Student: The target is a cyclic nucleotide-binding domain-containing protein from Cyanobacteriota.

Target sequence: MLTTVERLLFVRRVPIFKELRDDFIVRLASVMDELEFPTNYTIFQAGDEGRSLYIVVSGKVKVHIGNQQLAVFPKGESFGEMSVFDAQPRSASATTLEACECLELTQEQLYEAIDETPEIAVNIIGILSRRIRELNEKINAIAAKN

Starting antibody Fv, numbered sequentially along each chain: VH: QVQLQQSGAELVRPGTSVKISCKASGYKSTKNVIGWVKQRPGHGLEWIGDIFSHGGKINYNEKFKGKATLTADTSSSTAYMQLSSLTSEDSAVYFCATAYQGEEYWGQGTTLTVSS VL: DIQMTQSSSSFSVSLGDRTTITCKASEDIDDFQAWFQQKPGNAPRLLISGDNDKQTGVPSRFSGSGSGKDYTLSITSLQTEDVATYYCQQYYENTRTFGGGTKLEIK

Here is the predicted structure of the unmutated complex.
């Protein structure tokens, strides 16, 4: 468990919260749940319903479909955001590669943050756009091998 | 300091059930995974299953489905394992464990003796 | 089920010597492997997981290596406090299986 000060400092550095007002950062830091996972624990599976995204405080989480790794998210990165926005089942599984601490951001908390500071939505769009480009590169590399 | 305190040793008869507790302390209200391990003399360690206190997700080793039932009470920071239809094969030391801030913590163990 | 085999059940080793403990998985477990130490009367203690991710307070003389099916725990300069039983564990895909254990004894 992070101290109150440590959590505040961590949340200020999370990319999706760039531009968020300090008073709202303090509120988010006080209300987000801190989750603790052991090594190789599947936080959610593809096809699960989910209404939260997760932010890695420590450790690493891989996102995968079956045995195909799509990405690895270290400290400061977030995952699970797609189901929050499109209300669809999880598109992939998320499994810890080491013991992890995560912050859980619920759909309600995220939408409240966006209502207060619309730039959060722009930040998330930017992150998703980058991830789409990275997936396109992986798809092209796989196609070139075939 | 993070501590897992397990309930005391049990001496029970075959065919009965027992419920072992694992109380966490030394960290603020945290949502975490409690795992359970069996150790029989001369047989090493066996993973029984784990339970996530947030949302109650449970994973079982197939060998223990129907034998073990995992529950958690988040208000008391206590996880429970119930063992049913006890036989002499269930005589063992049982441990609970959790991860917190990148470290693993274990309970002191609960010795279960199933005797007629 | 993935089986974990520790080929030796015990070793007798001199203080200060290097020793290795081996573990073989029945399938490729993609480095989802861990080493535990257990001293008599105590709970197991996680030492190393994954490639060589040591837990806090684990002495530098412990190291893990391996890939695929074959994994090794090395202890350099064996000390009296290292007398224990060592278990390997696989944690591939929501399952967890321990090896049979290897007991280290001092000559």
């Amino acid at each position: 468990m992070l101290t109150t000060v440590e959590r505040l400092l961590f949340v200020r550095r999370v990319p999706i919260f760039k531009e968020l007002r300090d008073d709202f950062i303090v509120r988010l830091a006080s209300v987000m749940d801190e989750l603790e996972f052991p090594t190789n624990y599947t936080i959610f599976q593809a096809g699960d319903e989910g209404r939260s995204l997760y932010i890695v405080v420590s450790g690493k989480v891989k996102v995968h479909i079956g045995n195909q790794q799509l990405a690895v998210f270290p400290k400061g990165e977030s995952f699970g955001e797609m189901s929050v926005f499109d209300a669809q089942p999880r598109s992939a599984s998320a499994t810890t590669l080491e013991a992890c601490e995560c912050l859980e951001l619920t759909q309600e908390q995220l939408y409240e943050a966006i209502d207060e500071t619309p730039e959060i939505a722009v930040n998330i769009i930017g992150i998703l756009s980058r991830r789409i480009r990275e997936l396109n590169e992986k798809i092209n590399a796989i196609a070139a091998k075939n | 300091q993070v501590q897992l305190q397990q309930s005391g040793a049990e001496l029970v008869r075959p065919g009965t059930s027992v419920k072992i507790s694992c109380k966490a302390s030394g960290y603020k209200s945290t949502k975490n995974v409690i795992g359970w391990v069996k150790q029989r003399p001369g047989h090493g360690l066996e993973w029984i299953g784990d339970i996530f206190s947030h949302g109650g997700k449970i994973n079982y080793n197939e060998k223990f489905k129907g034998k073990a039932t995992l529950t958690a009470d988040t208000s008391s920071s206590t996880a429970y394992m119930q063992l049913s239809s006890l036989t002499s094969e269930d005589s063992a030391v049982y441990f609970c464990a959790t991860a917190y801030q990148g470290e693993e913590y274990w309970g002191q163990g609960t010795t279960l003796t199933v005797s007629s | 089920d993935i089986q974990m085999t520790q080929s030796s059940s015990s070793f007798s080793v001199s203080l200060g010597d290097r020793t290795t403990i081996t573990c073989k998985a029945s399938e490729d477990i993609d480095d989802f492997q861990a080493w535990f130490q257990q001293k008599p009367g105590n709970a197991p203690r996680l030492l190393i997981s994954g490639d060589n991710d040591k837990q806090t307070g684990v002495p530098s003389r412990f190291s893990g290596s391996g890939s695929g099916k074959d994994y090794t725990l090395s202890i350099t300069s064996l000390q009296t406090e290292d007398v224990a039983t060592y278990y390997c564990q696989q944690y591939y895909e929501n399952t967890r299986t321990f090896g049979g254990g290897t007991k280290l004894e001092i000559k």

All structures and binding effects here are computed predictions, not measurements.

Imagine a version that differs only by heavy-chain F52Y and light-chain F32Y. How would its affinity compare?

Tutor: Its predicted affinity is far lower, so the starting design stays. Heavy-chain Phe52 rests against target Leu35 and Phe37, and light-chain Phe32 against target Lys62. The variant has no reliably modelled placement. An added hydroxyl may suit the hydrophobic patch poorly, but either replacement could be responsible.

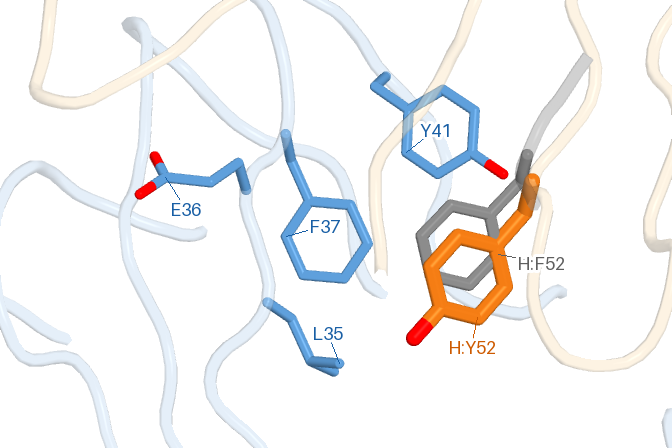
Heavy-chain F52Y, with the old side chain gray, the new one orange, and target residues including Leu35 and Phe37 blue. Only one of the repeated predictions is pictured each time, with dashes for its possible hydrogen bonds; the text goes by what most predictions agree on, which may be fewer bonds.

Student: Assuming a variant with heavy-chain V33K and light-chain Y92F were built, would it beat the starting design?

Tutor: Probably not; it is predicted to fall far short, with no dependable binding arrangement. Heavy-chain Val33 sits against target Pro38 and Tyr41, while light-chain Tyr92 makes no consistent contact. A long, charged lysine may fit badly against those rings, though its effect isn't isolated.

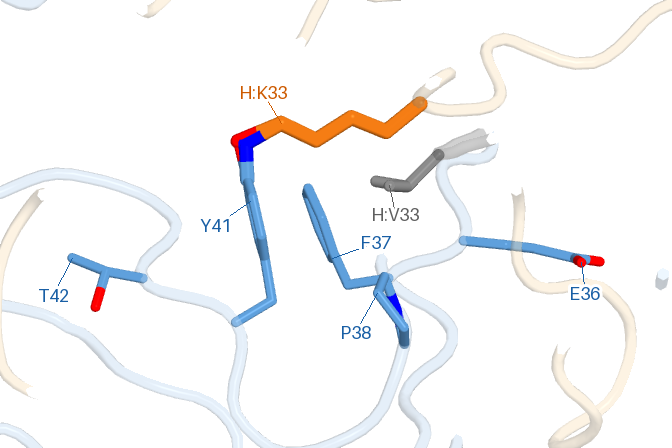
Heavy-chain V33K beside target Pro38 and Tyr41.

Student: Would you expect light-chain N94E to help the binder engage the target?

Tutor: No, it is expected to hinder engagement. Light-chain Asn94 hydrogen-bonds to target Thr42, whereas glutamate only grazes target Gln45. A new backbone bond between heavy-chain Lys31 and target Glu34 apparently doesn't compensate.

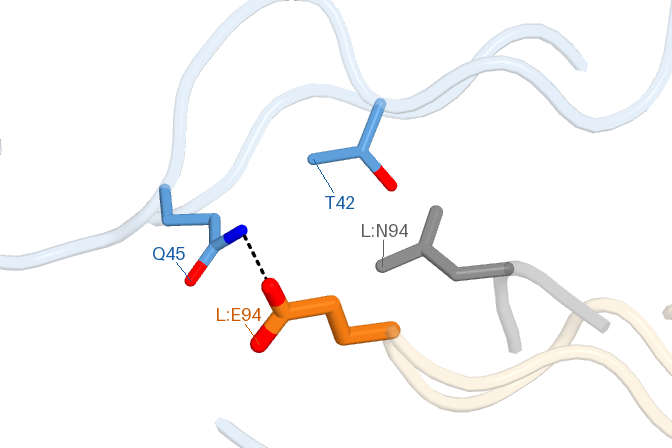
Light-chain N94E with target Thr42 and Gln45.

Student: Compared with the starting design, does heavy-chain K31N improve binding?

Tutor: Yes, predicted binding improves, making this the best design so far. In the first heavy-chain loop, Lys31 forms a salt bridge with target Asp33. Asparagine trades that for a hydrogen bond to the target's Glu34 backbone, keeping the contacts with Leu35 and Glu36. Heavy-chain His54 also settles against target Asp33 and Leu35. A shorter polar side chain seems to fit this strand better.

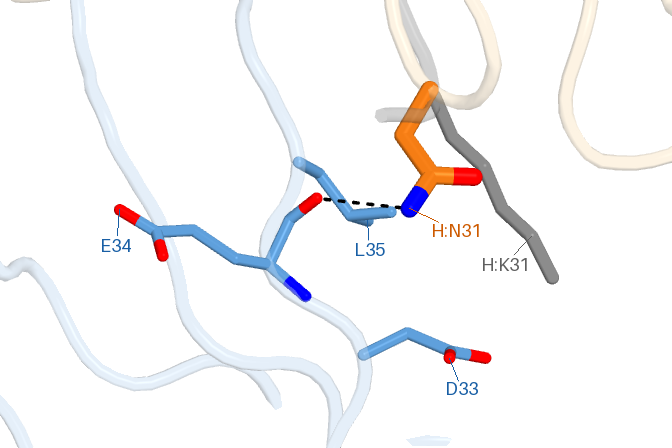
Heavy-chain K31N alongside target Asp33, Glu34 and Leu35.

Student: Imagine adding heavy-chain Q101N and light-chain A34Y to that design. How would affinity compare?

Tutor: Modelled affinity is much lower, so neither is kept. Heavy-chain Asn101 preserves the bonds to target Met1 and Glu36 but loses glutamine's contact with target Glu101. Light-chain Tyr34 reaches target Thr39 and bonds to Asn40, which alanine only brushes, yet light-chain Phe32 leaves target His64 and Thr95. Lost reach or added bulk could explain the decline.

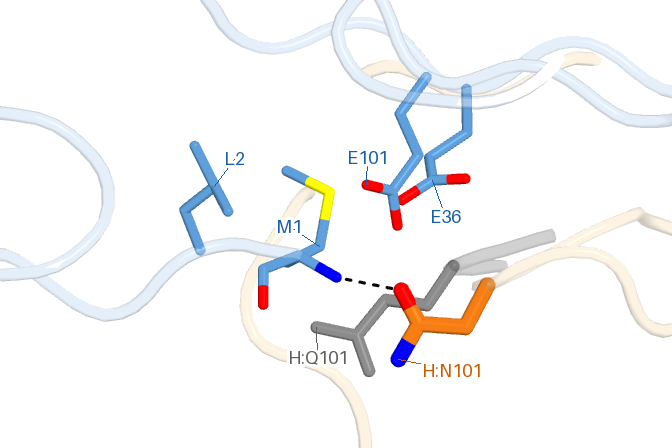
Heavy-chain Q101N with target Met1, Glu36 and Glu101.

Student: If heavy-chain V33M were built alone, would it beat the best design so far?

Tutor: Probably not; the prediction is far worse. Valine's fit against target Pro38 and Tyr41 gives way to an uncertain placement of the binder. Methionine is uncharged, which suggests that a longer, unbranched side chain is enough to spoil this spot.

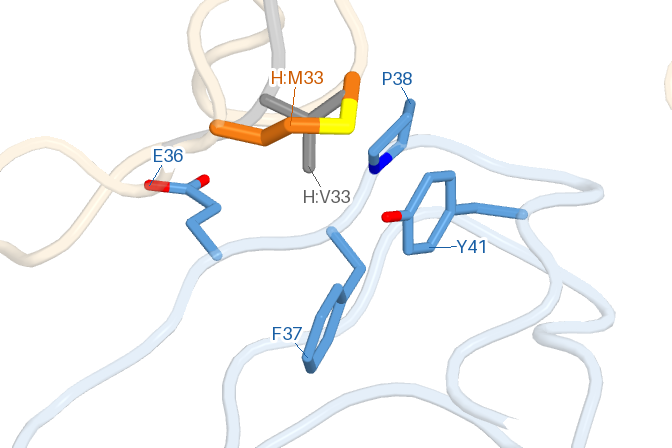
Heavy-chain V33M near target Pro38 and Tyr41.

Student: Would you expect light-chain Y91R to help?

Tutor: Yes, it is predicted to help, and it carries forward. In the third light-chain loop, tyrosine bonds to target Asn40 and touches Thr95. Arginine stays against target Asn40 and bonds to the Thr39 backbone. Light-chain Phe32, Gln33 and Ser49 gain contacts with that same target loop, perhaps outweighing losses elsewhere, such as Phe32's contact with target Lys62.

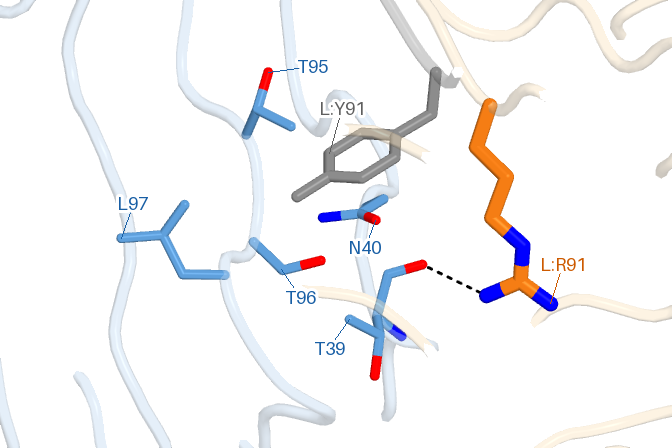
Light-chain Y91R with target Thr39, Asn40 and Thr95.

Student: On this updated design, does light-chain N94E improve binding?

Tutor: No, computed binding declines sharply, and no trustworthy arrangement emerges. Light-chain Asn94 here lies against target Tyr41 and Thr42, bonding to the latter's backbone. Glutamate is longer, and its charged side chain cannot donate a hydrogen bond, which may explain both rounds with this replacement.

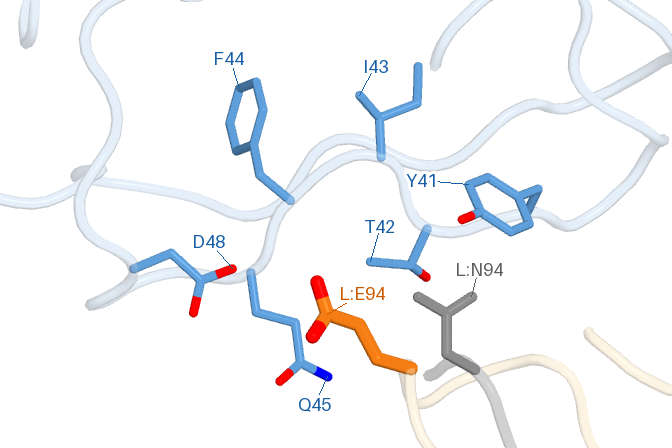
Light-chain N94E beside target Tyr41, Thr42 and Gln45.

Student: Imagine the best design so far with only light-chain S49L added. How would affinity compare?

Tutor: Predicted affinity is far lower. This framework serine hydrogen-bonds to target Thr39; leucine still touches it but has no hydroxyl to offer. The bond from light-chain Gln33 to target Asn40 also disappears, suggesting that the extra bulk disturbs its neighbours.

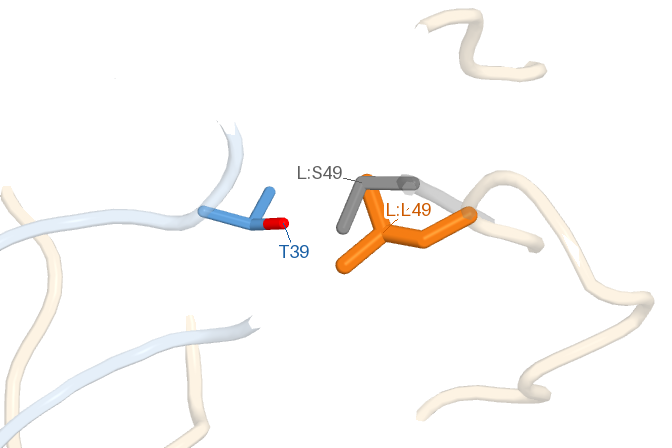
Light-chain S49L next to target Thr39.

Student: Assuming heavy-chain N59F were built, would it come out ahead?

Tutor: Probably not; it is predicted to fall short. Both side chains merely skim target Tyr41, and heavy-chain Asn32 regains a contact with target Glu36. The contacts don't explain this loss.

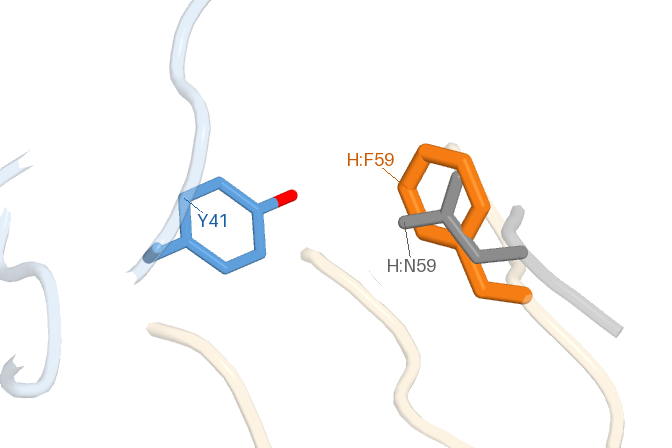
Heavy-chain N59F near target Tyr41.

Student: Would you expect heavy-chain D50L and Y100N together to help?

Tutor: No, they are expected to hinder engagement greatly. Heavy-chain Leu50 meets target Tyr41 more fully than aspartate does, but heavy-chain Asn100 loses the tyrosine's contacts with target Met1 and Glu36, and the binder shifts. Losing the ring is a plausible cause, though the two effects can't be separated.

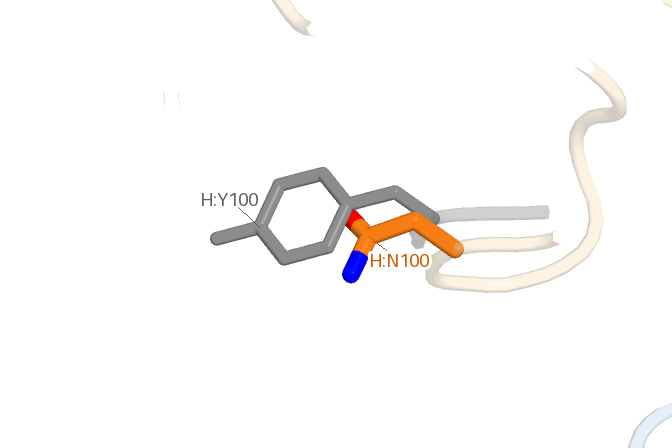
Heavy-chain Y100N, with the old binder overlaid on the new pose and no target residue close enough to draw.

Student: Against the best design so far, does heavy-chain Q101R with light-chain R91Q improve binding?

Tutor: Yes, modelled binding improves, and both are kept. Heavy-chain Arg101 retains the backbone bond to target Glu36 and adds salt bridges to target Glu6 and Glu101, a natural match for that acidic patch. Light-chain Gln91 bonds to target Asn40 instead of the Thr39 backbone, and heavy-chain Tyr100 gains a bond to the backbone of target Met1. Neither replacement can take sole credit.

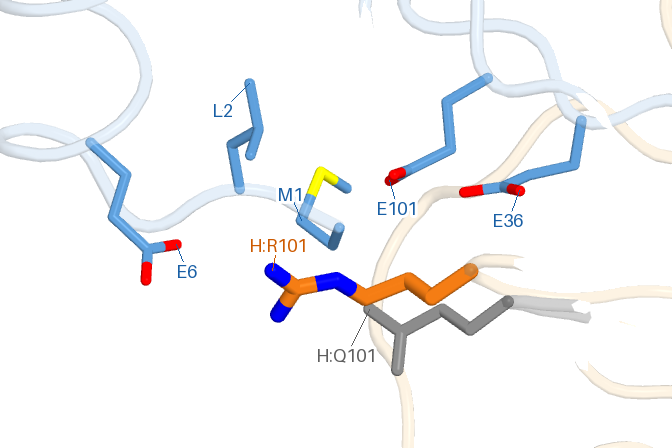
Heavy-chain Q101R among target Glu6, Glu36 and Glu101.

Student: Imagine adding heavy-chain V33R and light-chain F32V. Where would affinity stand?

Tutor: Far lower, by prediction. Heavy-chain Arg33 keeps valine's contacts and adds a hydrogen bond to target Tyr41, but heavy-chain Asn31, Phe52 and His54 lose interactions along the target's Asp33 to Leu35 stretch. Light-chain Val32 touches target Asn40 but, unlike phenylalanine, misses Thr95. Crowding by arginine would fit the earlier rounds, although the lost ring may contribute.

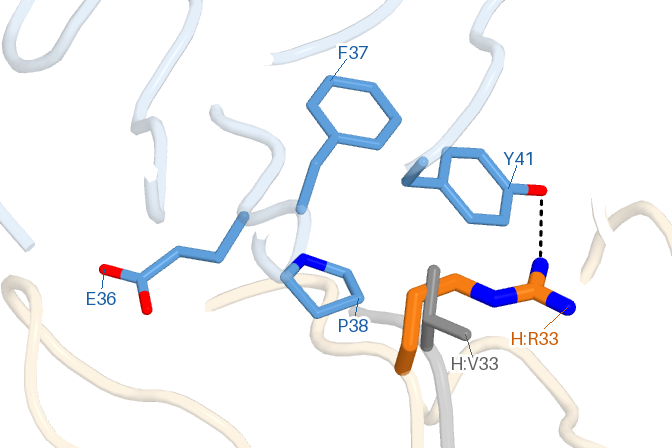
Heavy-chain V33R with target Pro38 and Tyr41.

Student: If heavy-chain H54V were built, would it beat the best design so far?

Tutor: Probably not; its computed binding is weaker. In the second heavy-chain loop, His54 leans on target Asp33 and Leu35 and hydrogen-bonds to Glu104. Valine makes no lasting contact, presumably because it lacks both the reach and the polar ring.

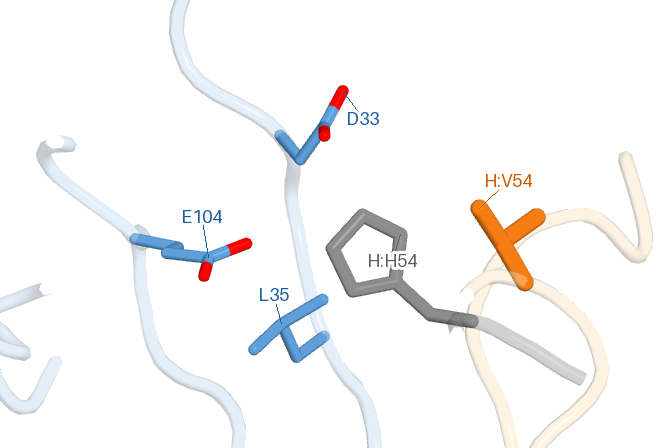
Heavy-chain H54V with target Asp33, Leu35 and Glu104.

Student: Would you expect heavy-chain K28R to help?

Tutor: No, predicted engagement is about unchanged, so lysine stays. It only brushes target Met1, and arginine finds no regular partner. Heavy-chain Arg101 loses its salt bridge to target Glu6, hinting that this particular bridge is dispensable.

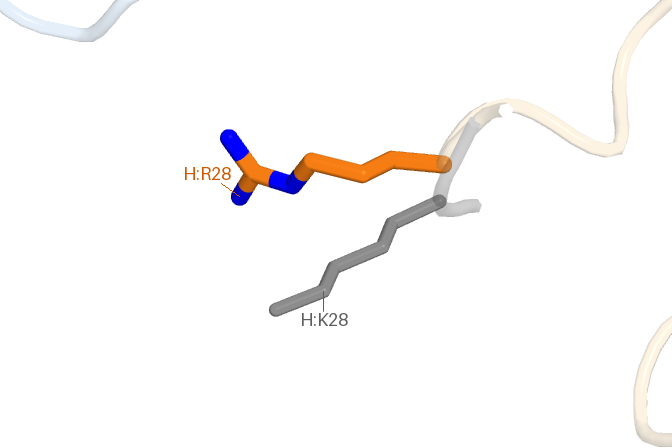
Heavy-chain K28R, with no target residue close enough to draw.

Student: Which design is best overall?

Tutor: The one carrying heavy-chain K31N and Q101R and light-chain Y91Q, reached by way of arginine. It is predicted to bind far better than the start, with a confidently modelled interface.

Its sequence: VH: QVQLQQSGAELVRPGTSVKISCKASGYKSTNNVIGWVKQRPGHGLEWIGDIFSHGGKINYNEKFKGKATLTADTSSSTAYMQLSSLTSEDSAVYFCATAYRGEEYWGQGTTLTVSS VL: DIQMTQSSSSFSVSLGDRTTITCKASEDIDDFQAWFQQKPGNAPRLLISGDNDKQTGVPSRFSGSGSGKDYTLSITSLQTEDVATYYCQQQYENTRTFGGGTKLEIK

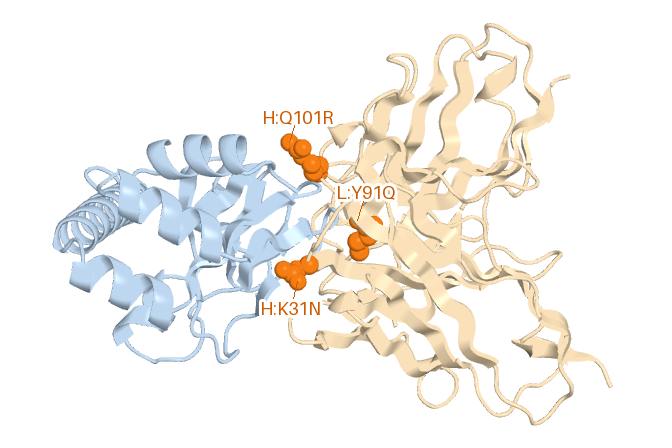
The whole final complex, with the target pale blue, the binder pale orange, and side chains that differ from the start as orange spheres.

Student: What does this target want from a binder?

Tutor: Along the target's Asp33 to Tyr41 stretch, the predictions favor a short hydrogen-bonding asparagine at heavy-chain 31, a compact valine at 33 and histidine at 54. Heavy-chain Phe52 and Tyr100 and light-chain Phe32 supply aromatic contacts, though the evidence for them comes from paired replacements.

The predictions also favor heavy-chain Arg101 facing the acidic patch, together with light-chain Gln91 at target Asn40. Small polar side chains, light-chain Ser49 and Asn94, suit target Thr39 and Thr42.

Avoid long side chains at heavy-chain 33, phenylalanine at heavy-chain 59, leucine at light-chain 49 and glutamate at light-chain 94, and weigh any new contact against those it displaces.